# Designing a nanobody against a putative Rickettsia 17 kDa surface antigen

How should a binder cover an exposed β-sheet where hydrophobic side chains lie among charged and polar ones? Burying nonpolar surface is generally favorable, but polar groups that lose their water need new partners. This is the problem posed by a putative Rickettsia 17 kDa surface antigen from Rhodospirillales, whose sequence here may represent one domain. All structures and outcomes come from computation, not from experiment.

Target sequence: MDAADNAGLQGALRQVAAKPVDEVVGWANPDSGKRGAVKILRDGYDSDNRPCREFHSVVILDKLYQHATGFLCRQPDGAWEVADLREFPLFRRPD

Starting nanobody: QVQLQESGGGLVQPGGSLRLSCAASGSIFSTALMGWYRQAPGKQRELVAAITSQGTPSYADSVKGRFTISRDNAKNTVYLQMNSLKPEDTAVYYCTAFVYDDEYEYWGQGTQVTVSS

In silico complex, binder last:
Amino acid sequence: MDAADNAGLQGALRQVAAKPVDEVVGWANPDSGKRGAVKILRDGYDSDNRPCREFHSVVILDKLYQHATGFLCRQPDGAWEVADLREFPLFRRPD
Amino acid sequence: QVQLQESGGGLVQPGGSLRLSCAASGSIFSTALMGWYRQAPGKQRELVAAITSQGTPSYADSVKGRFTISRDNAKNTVYLQMNSLKPEDTAVYYCTAFVYDDEYEYWGQGTQVTVSS
């Protein structure tokens, strides 16, 4: 992931944090060929009673896909921060 | 299944303009990440423009300022307005749709754009 890829993903995460569960937000970086999407899976709270939203993310390059899950947790300043990111192994779609 | 049909390609002189259209099947258009790829003979495909379901466009540096991607969700159609065309833009242009729930990127059959004197 280059800097523009990361900016695209972070922008999508900021948008999706305000969306209903299952609403998809996409992003793309044509120069790298990477694109992806994120959505919220569920709402909850962390151990400090901060609101958190579990998200799912996919990043695509050519036929290679990488899935991840993590949490967007509300910080005292009102921003959402990524926590507990878990990336799964890359897989290749045959077509 | 998603079906994509491109149109609007052709032969144009350098400096000219073309508008490509891509008609998409079904209700999934409004949620898909739509894109345009191109492939010149002997070269790898490259993503030149994409537009999110919320209407946010992205462009490759090679076309920025000359190409404009847009979508009309009421017509299930994505467009690529290509201005100031150069011979380097000669390629087959493919419309694509990435559908999150399918975890799959669908492709059209392509439309030829030729920029030549």
């Amino acid at each position: 992931m280059d800097a523009a890829d990361n900016a695209g993903l972070q922008g999508a995460l900021r948008q999706v944090a305000a969306k209903p569960v299952d609403e998809v937000v996409g992003w793309a970086n044509p120069d790298s060929g990477k694109r992806g999407a994120v959505k919220i899976l569920r709402d909850g709270y962390d151990s400090d009673n901060r609101p958190c939203r579990e998200f799912h993310s996919v990043v695509i390059l050519d036929k290679l896909y990488q899935h991840a899950t993590g949490f967007l947790c509300r910080q005292p300043d009102g921003a959402w921060e990524v926590a507990d990111l878990r990336e799964f192994p890359l897989f290749r779609r045959p077509d | 299944q998603v079906q994509l049909q491109e149109s609007g390609g052709g032969l144009v002189q350098p400096g000219g303009s073309l508008r490509l259209s891509c008609a998409a099947s079904g209700s999934i258009f409004s949620t898909a990440l739509m894109g345009w790829y191109r492939q010149a003979p002997g070269k790898q495909r490259e993503l030149v423009a994409a537009i999110t379901s919320q209407g946010t466009p992205s462009y490759a540096d090679s076309v920025k300022g000359r190409f404009t991607i847009s979508r009309d969700n009421a017509k299930n159609t994505v467009y690529l307005q290509m201005n100031s065309l150069k011979p380097e833009d000669t390629a087959v242009y493919y419309c694509t749709a990435f559908v999150y729930d399918d975890e799959y990127e669908y492709w059209g059959q392509g439309t030829q754009v030729t920029v030549s004197s």

Numbering is sequential along each chain, not by an antibody scheme. Residues belong to the nanobody unless marked as the target's. Each trial is compared with the parent sequence, the best design so far, which changes only when a variant ranks better.

## CDR3 and the face of the sheet

Problem 1. What do Thr31Asn in CDR1 and Tyr100Phe in CDR3 do together?

Solution. Predicted binding is improved, and both are kept. Asn31 reaches target Val24, whereas threonine has no steady partner. Phe100 gives up the hydrogen bond to target His56 but still lies against target Val24, Ala37, Lys39, His56 and Val58, adding Val38. This trial cannot divide the credit.

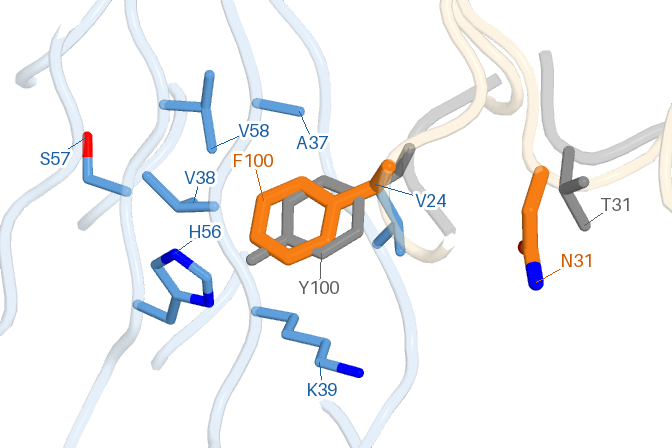
Tyr100Phe and Thr31Asn near target Val24, His56 and Val58, with old side chains gray, new ones orange and target residues blue. The close-ups each come from a single predicted structure, whose polar contacts are dashed; the description keeps to bonds found in a majority of the models.

Problem 2. How does the larger ring of Phe100Trp fare?

Solution. It ranks worse. Tryptophan keeps phenylalanine's partners and adds target Ser57, but Phe98 loses target Ala37, and Glu105 loses its backbone hydrogen bond to target Tyr65. The extra bulk may displace the rest of CDR3.

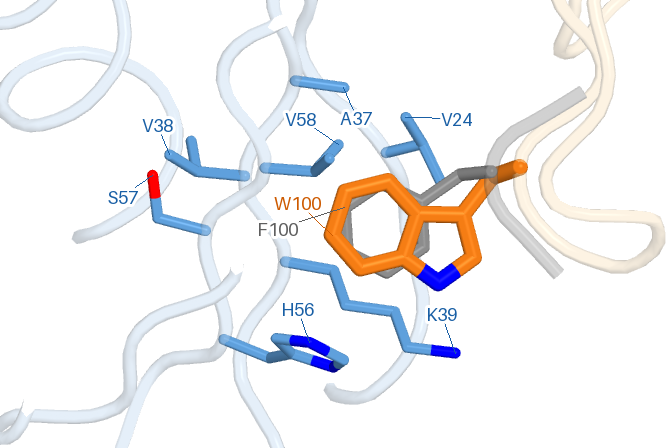
Phe100Trp beside target Val24, His56, Ser57 and Val58.

Problem 3. What follows from Phe98Leu with Glu105Tyr, both in CDR3?

Solution. Predicted binding is far weaker. In the parent sequence, Phe98 covers target Ala37, Val58 and Ile60, while Glu105 forms a salt bridge with target Arg35. The variant cannot be placed reliably on the target, so its contacts are unknown. Losing either the ring or the charge could be responsible.

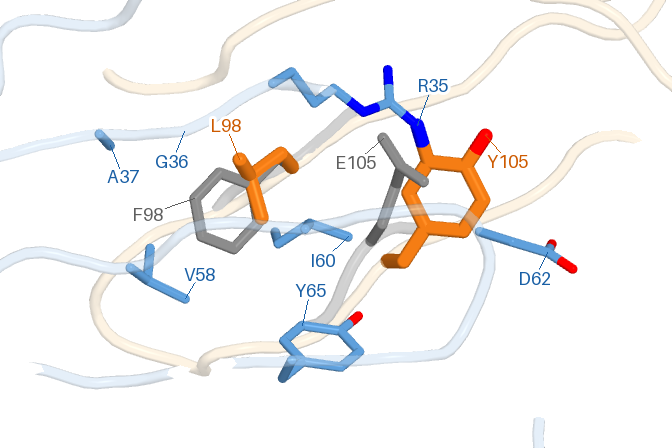
Phe98Leu and Glu105Tyr with target Arg35, Ile60 and Tyr65.

Problem 4. How does Ser53Thr in CDR2 combine with Phe98Val?

Solution. The pair ranks far worse. Threonine preserves serine's hydrogen bond to the backbone of target Val24, but Val98 only grazes target Arg35 and Ile60. Phe100 shifts from target Val38, Lys39 and His56 toward Gly36 and Ile60, perhaps sliding into the space the other ring vacates.

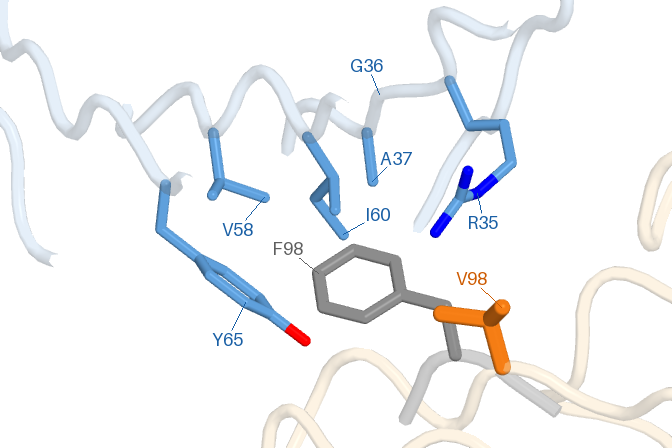
Phe98Val near target Arg35, Ala37, Val58 and Ile60.

## CDR2, CDR3 and the strands beneath them

Problem 5. What is the effect of Ser53Pro alone?

Solution. It is predicted to improve binding and joins the parent sequence. Proline gives up the hydrogen bond to target Val24 and makes little contact itself, but Gln54 gains a hydrogen bond to the backbone of target Gly26. Proline's restricted backbone may help position its neighbor.

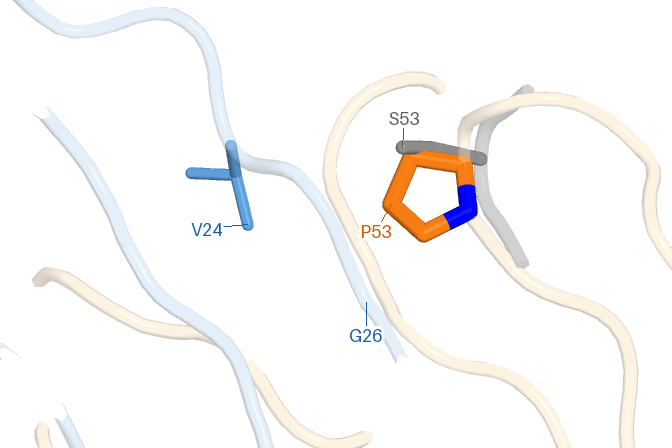
Ser53Pro beside target Val24 and Gly26.

Problem 6. How do Leu33Ile in CDR1 and Gln54His in CDR2 fare?

Solution. By the model, this variant is far less likely to bind. Residue 33 moves from target Arg35 to Gly26. His54 hydrogen-bonds to target Glu23, replacing glutamine's bonds to the target backbone at Val24 and Gly26. Either exchange could be costly.

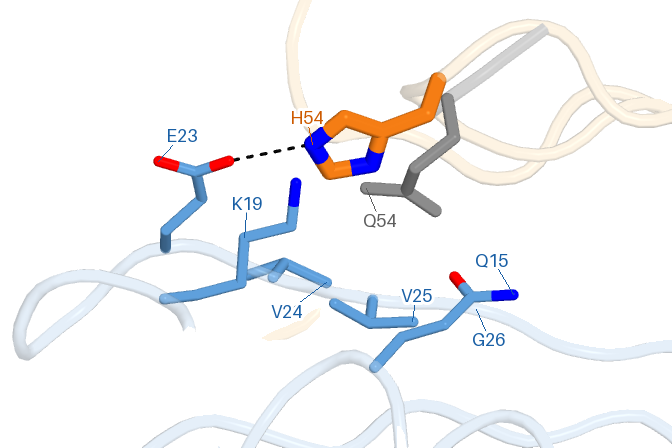
Gln54His near target Glu23, Val24, Val25 and Gly26.

Problem 7. What happens with Phe100Met and Glu105Lys?

Solution. Predicted binding is greatly reduced. Methionine keeps the ring's partners, though Phe98 loses target Ala37. Lys105 reaches the backbone of target Asp62 but puts a positive charge beside target Arg35. Turning that salt bridge into repulsion is a plausible cause, though it is not tested alone.

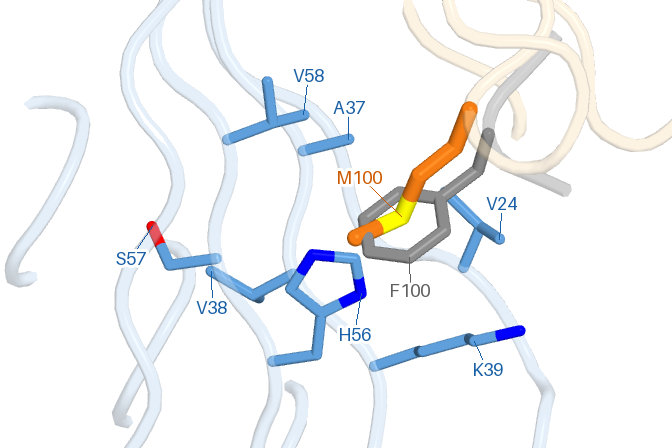
Phe100Met among target Val24, Lys39, His56 and Val58.

Problem 8. What do Thr52Val in CDR2 and Val99Ile in CDR3 do?

Solution. The variant ranks better, and both substitutions are carried forward. With a methyl in place of the hydroxyl, residue 52 rests on target Trp27 as well as Gly26. Gln54 trades its hydrogen bond to target Val24 for one to target Gln15, and the Asp102 backbone bonds to target Arg93. Residue 99 has no steady contact in either form, so valine seems the likelier contributor.

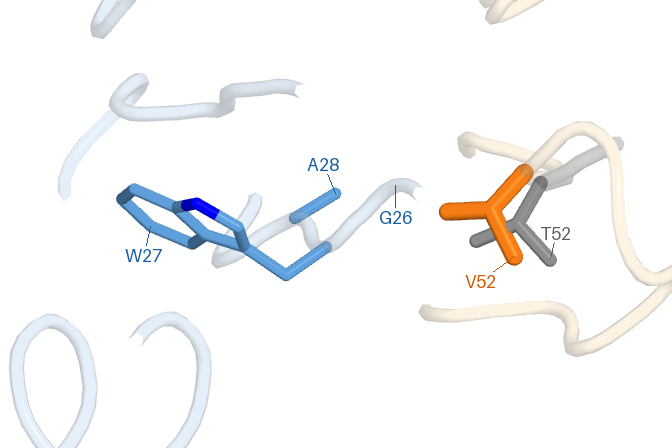
Thr52Val beside target Gly26, Trp27 and Ala28.

Problem 9. Where does Pro53Ala with Phe100Tyr rank?

Solution. It ranks far worse. Ala53 lacks the contact that proline now makes with target Val24, and Gln54 lets go of target Gln15, Val25 and Gly26, consistent with proline organizing the loop. Tyr100 hydrogen-bonds to target His56 without rescuing the pair.

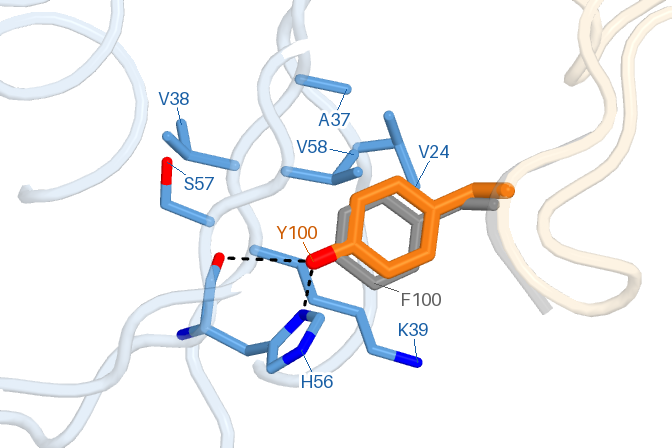
Phe100Tyr near target Val24, His56 and Val58.

Problem 10. What does Val52Gln do by itself?

Solution. It is predicted to impair binding severely. Glutamine keeps valine's partners and adds a hydrogen bond to the backbone of target Trp27. However, Leu33 loses target Arg35, Phe98 loses target Ala37, and Glu105 loses target Tyr65. The longer side chain probably changes how the nanobody sits.

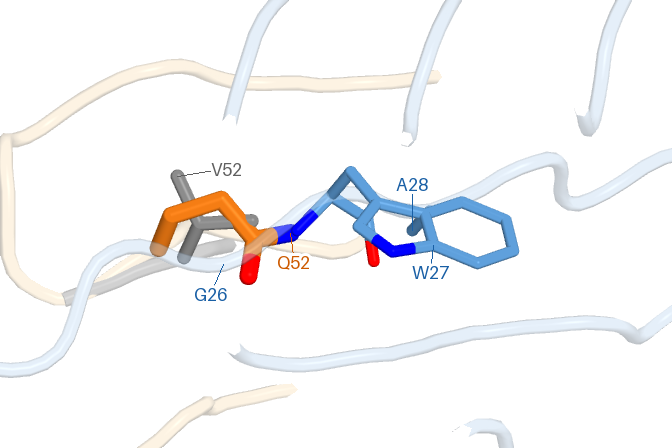
Val52Gln with target Gly26, Trp27 and Ala28.

## Around target Ala37, His56 and Ile60

Problem 11. How does Phe98Leu fare on its own?

Solution. Predicted binding is far weaker. Phenylalanine now spans target Ala37, Val58, Ile60 and Tyr65, whereas leucine meets only target Arg35 and Ile60. Asn31 and Pro53 also lose target Val24. Hydrophobicity alone seems insufficient without the ring's breadth.

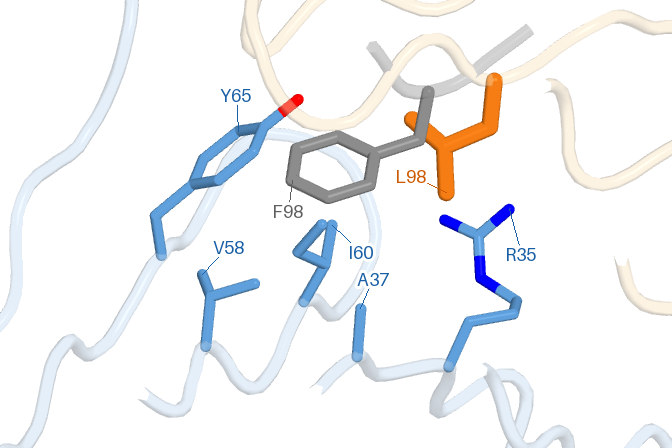
Phe98Leu among target Arg35, Ala37, Val58, Ile60 and Tyr65.

Problem 12. What if Val52Thr and Phe100Tyr restore the starting residues at these positions?

Solution. The design ranks far worse. Thr52 loses target Trp27, Pro53 loses target Val24, and Gln54 loses target Gln15. Tyr100 again hydrogen-bonds to target His56, while Phe98 leaves target Ala37. Each added hydroxyl may unsettle its loop.

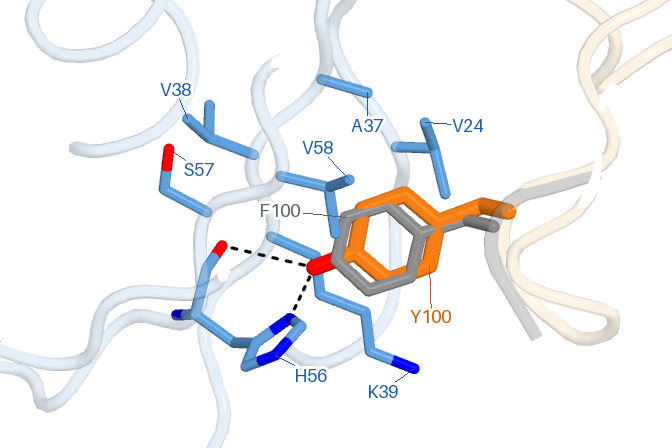
Phe100Tyr beside target Ala37, His56 and Val58.

Problem 13. What results from Asn31Ile with Phe100Tyr?

Solution. The model makes binding much less likely. Although more hydrophobic, Ile31 does not keep asparagine's contact with target Val24, and Pro53 loses it too. Tyr100 bonds to target His56 as before, and Phe98 again loses target Ala37.

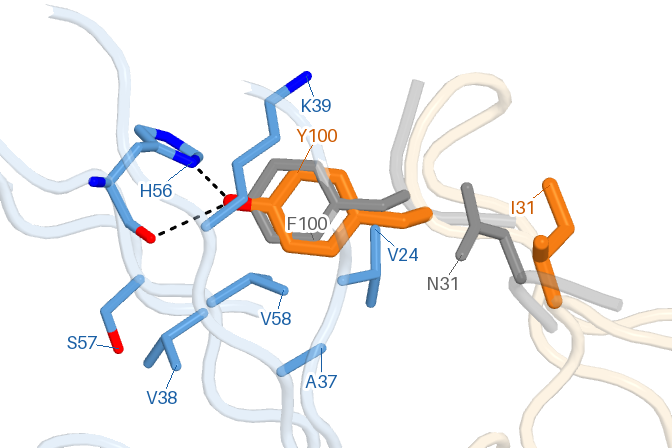
Phe100Tyr and Asn31Ile near target Val24, Ala37 and His56.

Problem 14. What does Phe100Tyr do alone?

Solution. Predicted binding is reduced. Tyrosine retains the ring's contacts and hydrogen-bonds to the side chain and backbone of target His56, yet Phe98 loses target Ala37. Those bonds may not repay the cost of desolvating and accommodating the hydroxyl. The larger losses in trials 9, 12 and 13 suggest that Pro53Ala, Val52Thr and Asn31Ile each do further harm, at least alongside tyrosine.

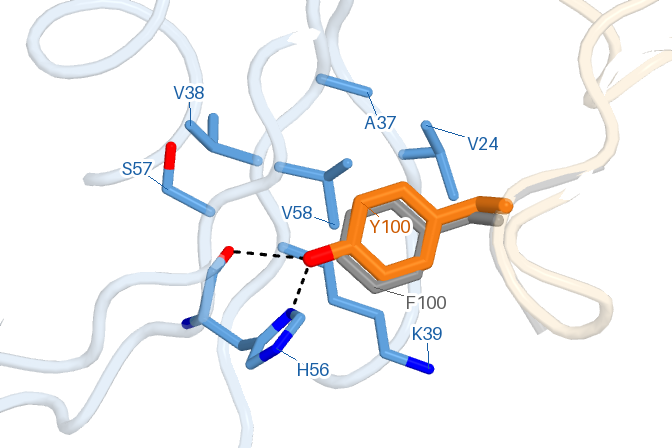
Phe100Tyr with target Ala37, Lys39 and His56.

Problem 15. How do the CDR3 substitutions Phe98Gly and Glu103Gln combine?

Solution. They rank far worse. Glycine removes the ring's packing and only brushes target Arg35, which loses its contacts with the nanobody's Leu33 and Tyr37. Gln103 keeps target His67 and gains Tyr65 but loses its backbone hydrogen bond to target Arg93. Given trial 11, the missing ring is the likelier cause.

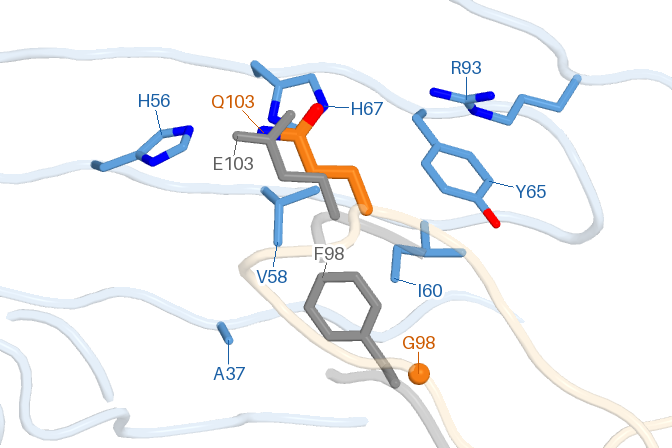
Glu103Gln and Phe98Gly near target Ile60, Tyr65, His67 and Arg93.

Problem 16. What happens when Asp101Pro in CDR3 accompanies Phe98Leu?

Solution. Predicted binding is weaker. Leu98 again reaches only target Arg35 and Ile60, and Pro101 gives up the salt bridge to target Lys39. The contacts do not explain why the loss is smaller than with Phe98Leu alone.

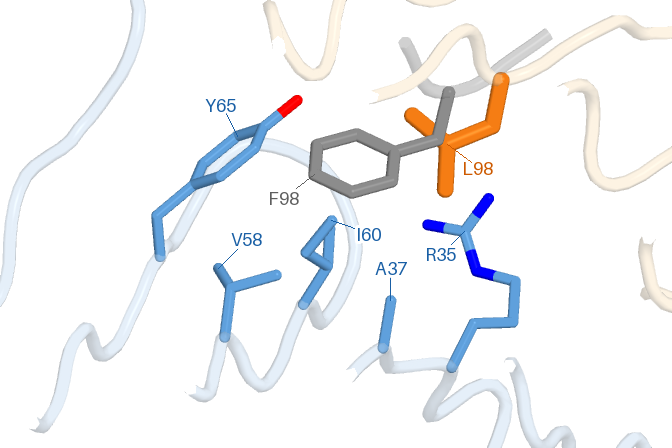
Phe98Leu beside target Arg35, Val58 and Ile60.

Problem 17. How does Tyr59Trp in CDR2 fare with Phe98Ile?

Solution. The pair is predicted to impair binding greatly. Either ring at 59 only skims target Pro30 and Asp31. Ile98, like leucine, touches target Arg35 and Ile60 while losing Ala37, Val58 and Tyr65, which again points toward position 98.

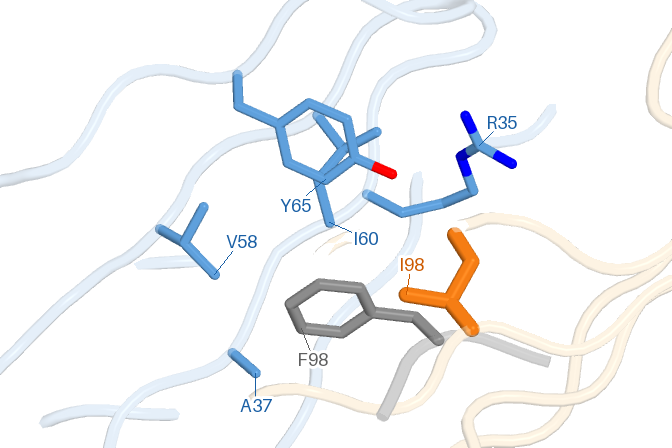
Phe98Ile among target Arg35, Ala37, Ile60 and Tyr65.

## Around target Arg35 and Arg93

Problem 18. What do Ala50Glu in CDR2 and Asp102Gln in CDR3 do?

Solution. The variant ranks far worse. Where alanine hardly reaches target Ala28, Glu50 lies against it and forms a salt bridge with target Arg35. Yet Leu33 loses that arginine, Phe98 loses target Ala37, and Gln102 lacks the backbone hydrogen bond to target Arg93. Glutamate may crowd an arginine that already has partners, though neither substitution is isolated.

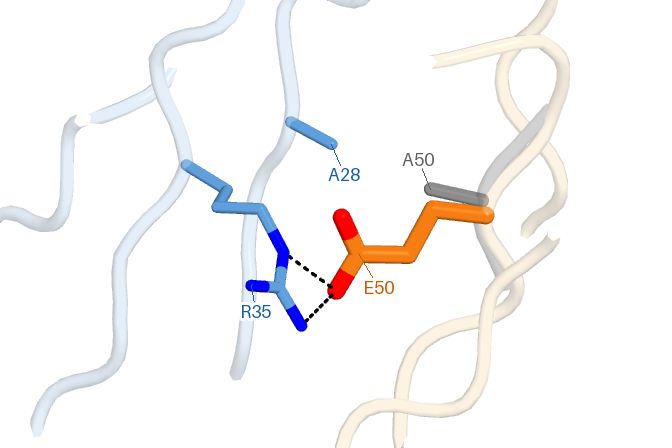
Ala50Glu beside target Ala28 and Arg35.

## The interface as a whole

The best design comes from trial 8 and carries Thr31Asn, Thr52Val, Ser53Pro, Val99Ile and Tyr100Phe. It ranks far better than the start, with a confidently predicted interface.

Final sequence: QVQLQESGGGLVQPGGSLRLSCAASGSIFSNALMGWYRQAPGKQRELVAAIVPQGTPSYADSVKGRFTISRDNAKNTVYLQMNSLKPEDTAVYYCTAFIFDDEYEYWGQGTQVTVSS

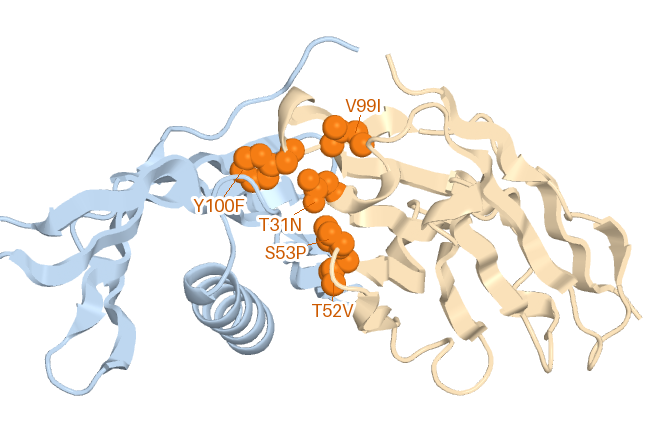
The final complex, with the target pale blue, the nanobody pale orange and side chains that differ from the start as orange spheres.

The predictions favor phenylalanines at 98 and 100, covering the sheet around target Ala37, Val58 and Ile60. In CDR2 they favor a compact, nonpolar Val52 and a rigid Pro53, with Gln54 hydrogen-bonding beside them, while Asn31 in CDR1 meets target Val24. The best design also retains the salt bridges from Asp101 to target Lys39 and from Glu105 to target Arg35, though neither is tested alone.

The predictions disfavor smaller, nonaromatic residues at 98, tyrosine or tryptophan at 100, and glutamine at 52. On this target, an extra hydrogen bond or salt bridge is not expected to help when it disturbs the existing packing.